The target is the SgcJ/EcaC family oxidoreductase from Sphingomonadaceae.

Target sequence: MMTDVTDAIHALLEAQEKAWQAGNAEAFSRTAAPDIVFTNVVGLFSVGRDPFEAQHRHIFATFYRGSSMRQTVERITCVRPDVVIVNTRTQVTGFGALPPAIVAHGDTLVTRLEQVLVQRDDGWRVGAFHNVVVHPDAAAATPPPVEGRLS

Starting binder sequence: SYEDLSDEELERLIKETKEEAEAAEKKAQDMEDDPDNLKKMSELFILGLVLWNRYFELKAERKESKKR

A model of the two together, with the target as the first chain:
């Protein structure tokens, strides 16, 4: 077990969850590197901490106001000692009306989030943040049998 | 492209885009959460995301134009 790196990653994820619960976009964006590349769940792309913060301020003021978010780590991939890919399954509850492109399963919105974390002198920071909605049909479906389409 | 904007046009668009983003956000916040509002709320939410993204694109152009 990679105790120090794993602990740092989980602390960063917990900080994101706390900032989300508080609706605090400044705190949420503090986890980001200054030049973070961000793709949100509707496919808008930005570079920089300021637009990353503004996007989150908007969603915390609108359809995610008062919501909670939890992350379950699905994979941690150490690409280099100072570069790690973290894949989480996120669950958002307590949201308001969602745009059609953001499809929840009942009272829970599920996404798969990929974050590239880079170690800086002042700790680990998010260098890339890419989020994708897990459609309820895909989340609920029994996986199809593996057939010839893998050939 | 934003590069073709005069300094005056750029400053105007920065101000207007921010105001429009804030207005879309406020209007979405003020709407009742019911089925009859879902389409309009979705439009306002998407508009807000687009306008905030554009606002920071315009600010980035202002910063780059000052370097030139």
């Amino acid at each position: 077990m990679m105790t120090d790196v794993t602990d740092a990653i989980h602390a960063l994820l917990e900080a994101q969850e706390k900032a989300w619960q508080a609706g605090n976009a400044e705190a949420f964006s503090r986890t980001a590197a200054p030049d973070i590349v961000f793709t949100n769940v509707v496919g808008l792309f930005s570079v920089g901490r300021d637009p990353f913060e503004a996007q989150h301020r908007h969603i915390f003021a609108t359809f995610y106001r008062g919501s909670s978010m939890r992350q379950t780590v699905e994979r941690i991939t150490c690409v280099r000692p100072d570069v790690v890919i973290v894949n989480t399954r996120t669950q958002v509850t307590g949201f308001g009306a969602l745009p059609p492109a953001i499809v929840a399963h009942g009272d829970t919105l599920v996404t798969r989030l990929e974050q590239v974390l880079v170690q800086r002198d002042d700790g680990w920071r998010v260098g890339a943040f890419h989020n994708v909605v897990v459609h309820p049909d895909a989340a609920a479906a029994t996986p199809p049998p593996v057939e010839g389409r893998l050939s | 492209s934003y590069e073709d904007l005069s300094d005056e046009e750029l400053e105007r668009l920065i101000k207007e885009t921010k105001e429009e983003a804030e207005a879309a956000e406020k209007k979405a916040q003020d709407m009742e959460d019911d089925p009859d509002n879902l389409k309009k709320m979705s439009e306002l939410f998407i508009l807000g995301l687009v306008l905030w993204n554009r606002y920071f694109e315009l600010k980035a152009e202002r910063k780059e134009s000052k370097k030139r």

All the effects on binding described here are predicted by computation; none has been measured.

The first design makes two neighbouring mutations in the binder's helix 2, L to V at position 44 and F to L at position 45. In the parent sequence, L44 only grazes the target's H58. F45 does far more: its backbone hydrogen-bonds to H58, and its ring rests against the target's I59, F63, P99 and I102. The pair is predicted to be deleterious, so the parent sequence stays as it was. Neither new side chain is placed confidently in the model, so its contacts cannot be read. Both mutations trim greasy side chains, which may cost some packing, but the design cannot say which one matters more.

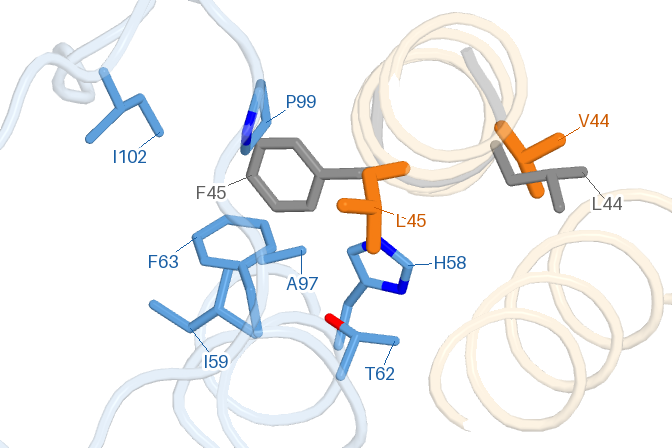
The mutations F to L at position 45 and L to V at position 44, with the old side chains in gray, the new ones in orange and target residues including H58, I59, F63 and P99 in blue. These views use one predicted model apiece and draw its polar contacts as dashes; the text follows the consensus of the predictions, so the two can differ.

The next design returns to F45 alone and changes F to S at position 45. This swaps a large aromatic ring for a small polar group, at a spot where the ring touches the target's I59, F63, P99 and I102. The mutation is predicted to be beneficial, and S45 is carried forward into the parent sequence. The backbone hydrogen bond to H58 survives, as it can when only the side chain changes, but of the ring's neighbours only F63 is still touched. The contacts do not explain why losing so much packing should help.

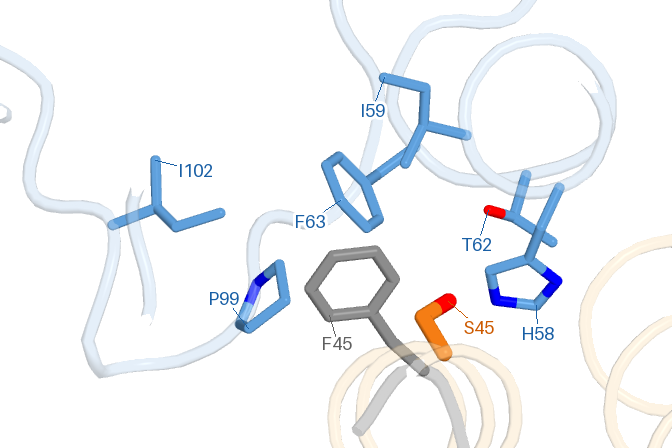
The mutation F to S at position 45, near the target's H58, I59, F63, P99 and I102.

Two serines on helix 2 change together in the following design: S to F at position 42 and S to N at position 45. S42 lies lightly against the target's loop residues A97, L98, P99 and P100, while S45 touches F63 and keeps its backbone bond to H58. Together the mutations are predicted to be deleterious, and the parent sequence is unchanged. Yet F42 now presses firmly on that whole loop stretch, and N45 keeps the contacts S45 had. Elsewhere, the binder's L38 loses its hold on A97. More contact at one position evidently does not guarantee a better design, and the contacts do not settle which mutation does the harm.

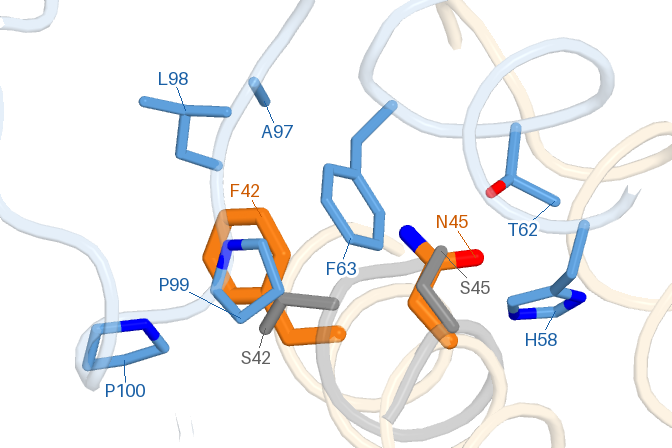
The mutations S to F at position 42 and S to N at position 45, beside the target's H58, F63 and A97 to P100.

Attention moves to helix 1, with E to Y at position 25. The parent's glutamate hydrogen-bonds to the target's H58 and also rests against H58 and A61. Replacing it is predicted to be strongly deleterious, so E25 stays. The tyrosine has no confident placement in the model. A likely reason for the loss is charge: glutamate is negative and suits a histidine, which can carry a positive charge, whereas tyrosine is bulky and normally neutral.

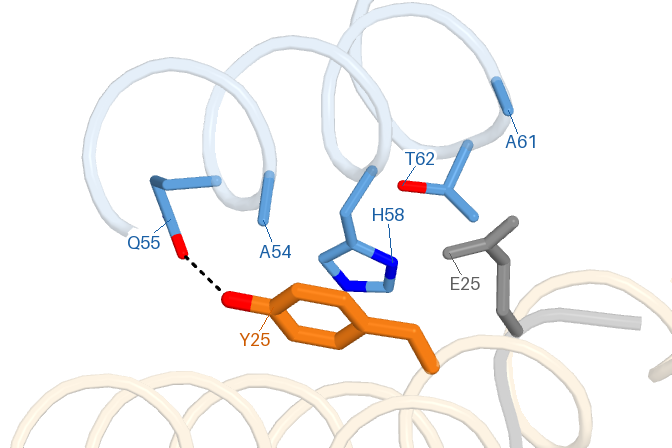
The mutation E to Y at position 25, facing the target's H58 and A61.

Another double mutation follows: A to F at position 28, in helix 1, and D to M at position 33, in the loop between the helices. A28 just brushes the target's T62, and D33 has no lasting contact with the target. This pair is predicted to be beneficial, and both mutations join the parent sequence. F28 now covers T62, F63 and A97, and M33 reaches G96 and A97. The binder's Q29 also gains a hydrogen bond to the backbone of A61. Two larger, greasier side chains probably suit this mostly nonpolar surface, though the design does not show how much each contributes.

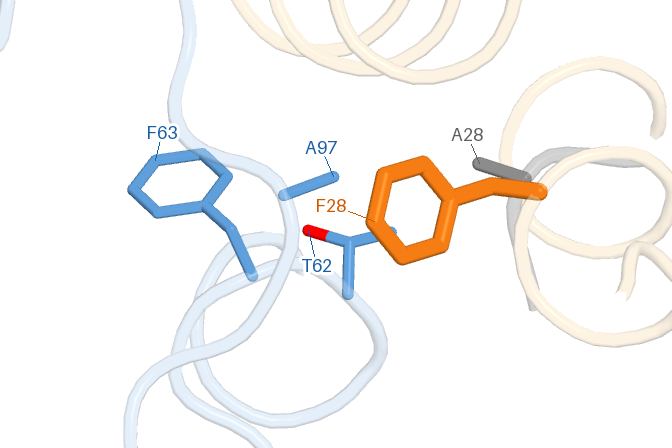
The mutation A to F at position 28, against the target's T62, F63 and A97.

Back in helix 2, the next design combines G to V at position 48 with L to F at position 49. G48 scarcely meets the target's H58. L49 touches H58 and F63, and its backbone hydrogen-bonds to the target's Q55. The combined effect is predicted to be neutral, and the parent sequence is kept. The binder shifts in the model: V48 settles on H58, while F49 turns to a largely different set of target residues, F38, L44, F45, S46 and Q55. In the same shift, the binder's E25 loses its hydrogen bond to H58. Gains in one place may be offsetting losses in another.

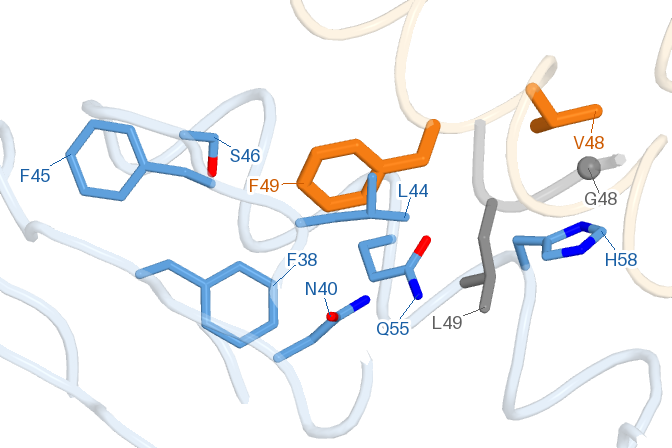
The mutations L to F at position 49 and G to V at position 48, near the target's F38, L44, F45, Q55 and H58.

Position 45 comes up again, now with F28 and M33 in the parent sequence. The design pairs P to E at position 35, near the start of helix 2, with S to F at position 45, which restores the original phenylalanine. P35 has no steady contact with the target; S45 touches F63 and P99 and keeps the backbone bond to H58. The pair is predicted to be strongly beneficial, and E35 and F45 are both carried forward. F45 now packs against H58, I59, F63 and P99, while E35 still touches nothing on the target. The aromatic ring may fill this greasy patch better than serine does, but P35E changed at the same time, so the gain cannot be assigned to either mutation.

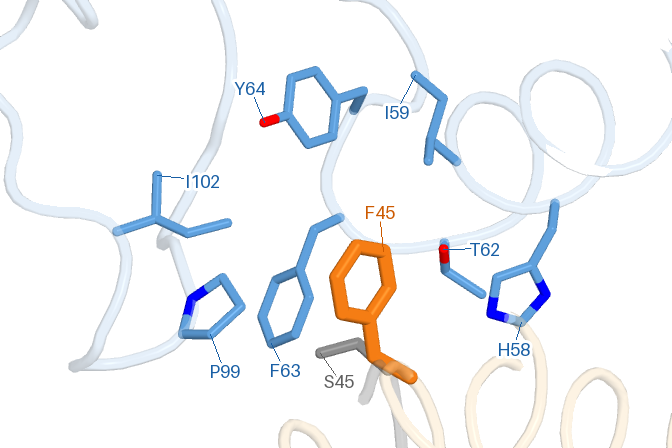
The mutation S to F at position 45, among the target's H58, I59, F63 and P99.

On helix 1, the mutation is Q to W at position 29. The parent's glutamine side chain hydrogen-bonds to the backbone of the target's A61. Tryptophan here is predicted to be deleterious, and Q29 remains. The new ring lies against the target's R65 and the bond to A61 is gone. Glutamine's polar amide probably suits this spot better than a large, mostly nonpolar ring.

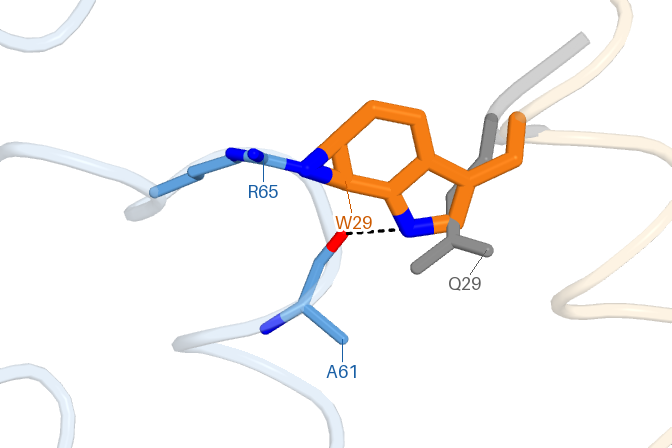
The mutation Q to W at position 29, near the target's A61 and R65.

Farther along helix 2, F becomes W at position 56. The phenylalanine packs against the target's D50, P51 and A54. Exchanging one aromatic ring for a larger one is predicted to be neutral, so the parent sequence does not change. W56 still covers D50 and P51 but no longer A54. Keeping an aromatic side chain may be enough to preserve most of what this position offers.

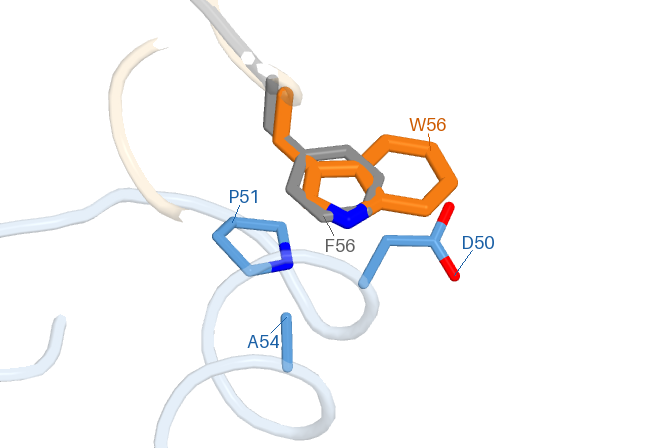
The mutation F to W at position 56, over the target's D50, P51 and A54.

The next design joins E to T at position 25 with N to H at position 53. E25 bonds to and rests on the target's H58, and N53, on helix 2, hydrogen-bonds through its side chain to the backbone of the target's F45 and also to Q55. The double mutation is predicted to be strongly deleterious, and neither change is kept. T25 holds the hydrogen bond to H58 but not the packing. H53 keeps its bond to the backbone of F45, loses Q55 and leans on the target's L44. Losing glutamate's negative charge is a plausible part of the cost, but the share due to N53H is unknown.

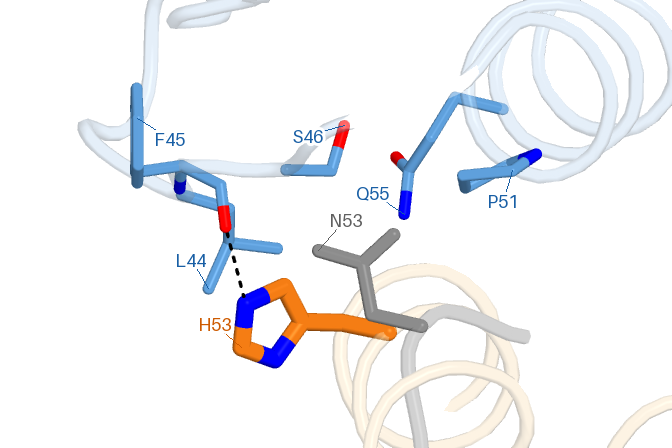
The mutation N to H at position 53, near the target's L44, F45 and Q55.

F to I at position 45 tests the restored phenylalanine by itself. In the parent sequence its ring touches the target's H58, I59, F63 and P99. The swap is predicted to be strongly deleterious, and F45 stays. I45 keeps the backbone bond to H58 and still meets F63 and P99, but its side chain leaves H58 and I59, and the binder's F28, M33 and L38 all lose their contact with F63. Isoleucine is greasy but smaller and not aromatic, so it probably fills the space less well.

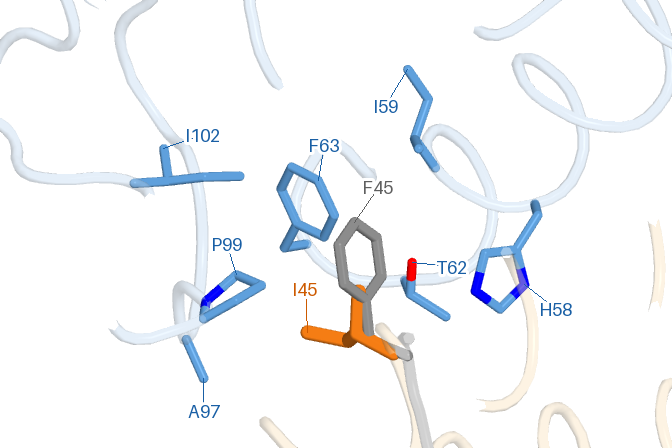
The mutation F to I at position 45, beside the target's H58, I59, F63 and P99.

A similar question is put to helix 1 by F to L at position 28, where the phenylalanine covers the target's T62 and F63. This, too, is predicted to be strongly deleterious, leaving F28 in the parent sequence. L28 touches the same two residues, so the contacts alone do not account for so large an effect. The loss of the aromatic ring, which can stack with F63, is a reasonable guess.

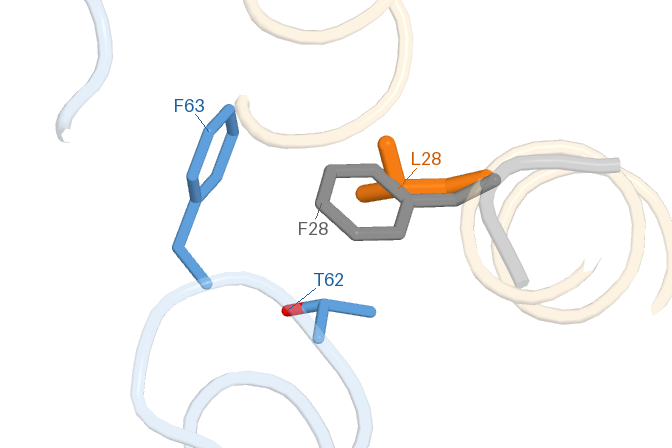
The mutation F to L at position 28, against the target's T62 and F63.

E to R at position 25 reverses the charge of the residue that bonds to the target's H58. It is predicted to be deleterious, and the glutamate is retained. R25 abandons H58 and rests on A61 instead. A positive side chain is a poor match for a histidine that can itself become positive, which again points to the value of the negative charge.

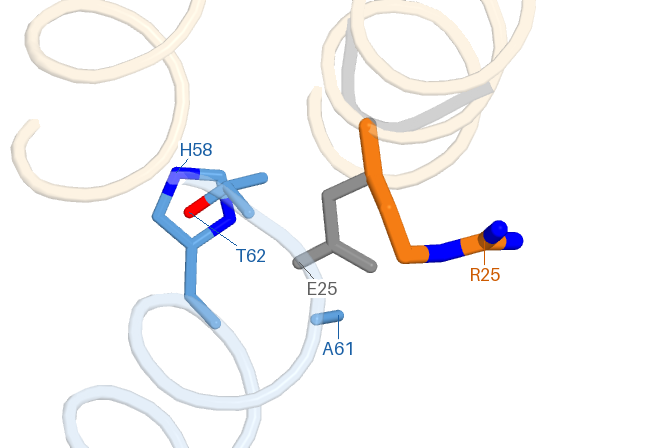
The mutation E to R at position 25, near the target's H58, A61 and T62.

Two phenylalanines then become tyrosines at once, F to Y at position 28 and F to Y at position 45. F28 touches T62 and F63; F45 covers H58, I59, F63 and P99. Each mutation keeps the ring and adds a hydroxyl group. The pair is predicted to be deleterious, and both phenylalanines stay. Y45 retains all its predecessor's contacts, but Y28 loses F63. The added polar groups may be unwelcome against greasy neighbours, though the design does not separate the two positions.

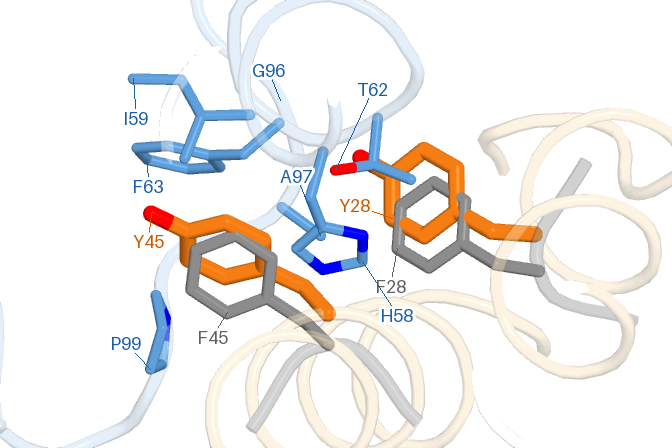
The mutations F to Y at position 45 and F to Y at position 28, near the target's H58, I59, T62, F63 and P99.

Next, E to N at position 25 is combined with M to Y at position 41, on helix 2. E25 bonds to the target's H58, while M41 only skims F63. The outcome is predicted to be strongly deleterious, so the parent sequence stands. Neither new side chain is confidently placed. Asparagine is polar but uncharged, so the missing negative charge may contribute; what M41Y adds is unclear.

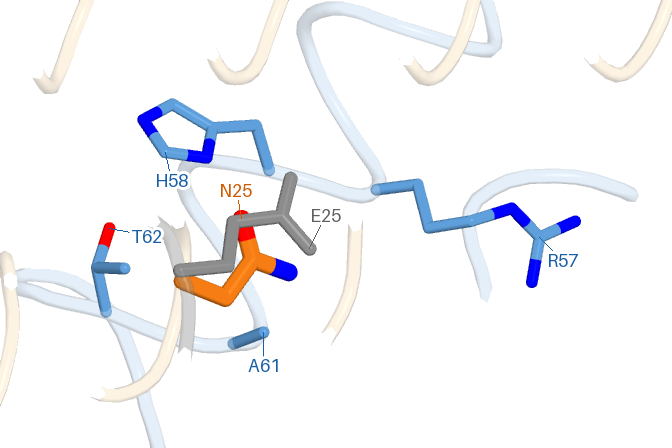
The mutation E to N at position 25, near the target's H58, A61 and T62.

L to V at position 38, early in helix 2, is a small trim to a side chain that rests on the target's F63. It is predicted to be deleterious, and L38 is kept. V38 loses F63 and only lightly meets L98 and P100. The shorter side chain probably reaches less of the surface.

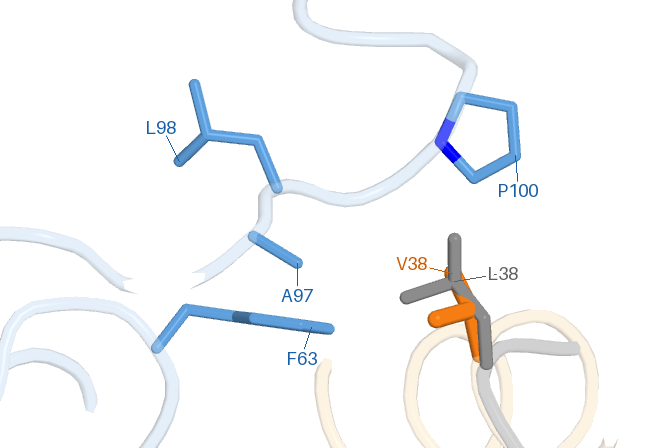
The mutation L to V at position 38, near the target's F63, A97, L98 and P100.

One more pair spans both helices: Q to D at position 29 and F to I at position 56. Q29 bonds to the backbone of the target's A61, and F56 packs on D50, P51 and A54. Together they are predicted to be strongly deleterious, and the parent sequence is not replaced. D29 forms a salt bridge with the target's R65 but gives up the bond to A61. I56 touches the same residues as F56, while the binder's N53 loses its bond to the backbone of the target's F45. The new salt bridge evidently does not make up for the rest, but the blame cannot be divided between the mutations.

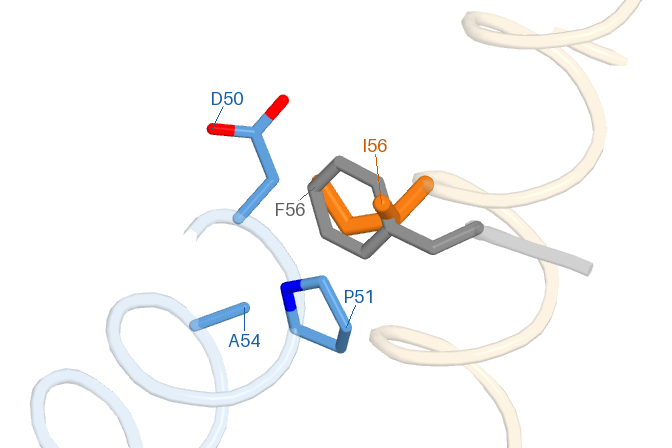
The mutation F to I at position 56, over the target's D50, P51 and A54.

The best design overall is therefore the one that introduced E35 and restored F45. It differs from the starting binder by A28F, D33M and P35E, and is predicted to be strongly beneficial relative to it.

Final binder sequence: SYEDLSDEELERLIKETKEEAEAAEKKFQDMEMDEDNLKKMSELFILGLVLWNRYFELKAERKESKKR

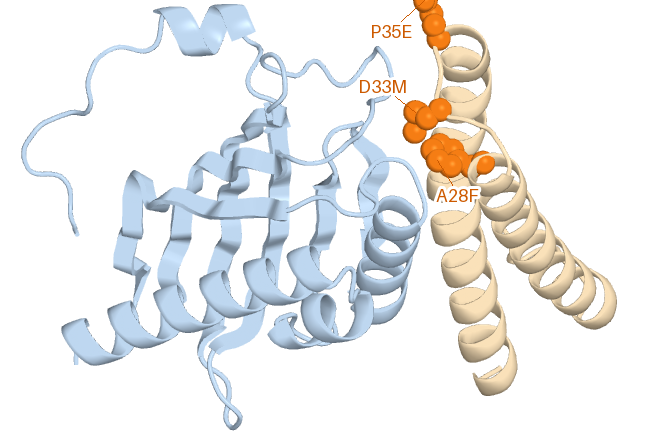
The whole final complex, with the target in pale blue, the binder in pale orange and the side chains that differ from the start as orange spheres.

What the predictions favor is a greasy, aromatic centre framed by a few specific polar contacts. The centre is the target's F63 with its neighbours I59, T62, A97 and P99. Phenylalanine at binder positions 28 and 45 suits it: leucine at 28 and isoleucine at 45 each fare much worse alone, and tyrosine at both together is also worse. Position 45 carries a caution, because serine was favored there before F28, M33 and E35 were present. Leucine at 38 is preferred to the shorter valine. Methionine at 33 adds greasy contact, but it was only tested together with F28, and the benefit of E35, which touches nothing on the target, is likewise unproven.

Around that centre, position 25 wants glutamate facing the target's H58; every replacement tried there fared worse, though threonine and asparagine came with other mutations. Position 29 favors glutamine, which can bond to the backbone of A61; tryptophan is worse alone, and aspartate is worse in a pair. N53 bonds to the target's F45 backbone and Q55 and looks worth keeping, although its only replacement came alongside E25T. At 56, against D50, P51 and A54, either phenylalanine or tryptophan is acceptable, while isoleucine remains uncertain. The things to avoid are removing the negative charge at 25, shrinking the greasy side chains at 28, 38 and, in the final background, 45, and assuming that extra contacts, such as those of F42 or the salt bridge of D29, must improve predicted binding.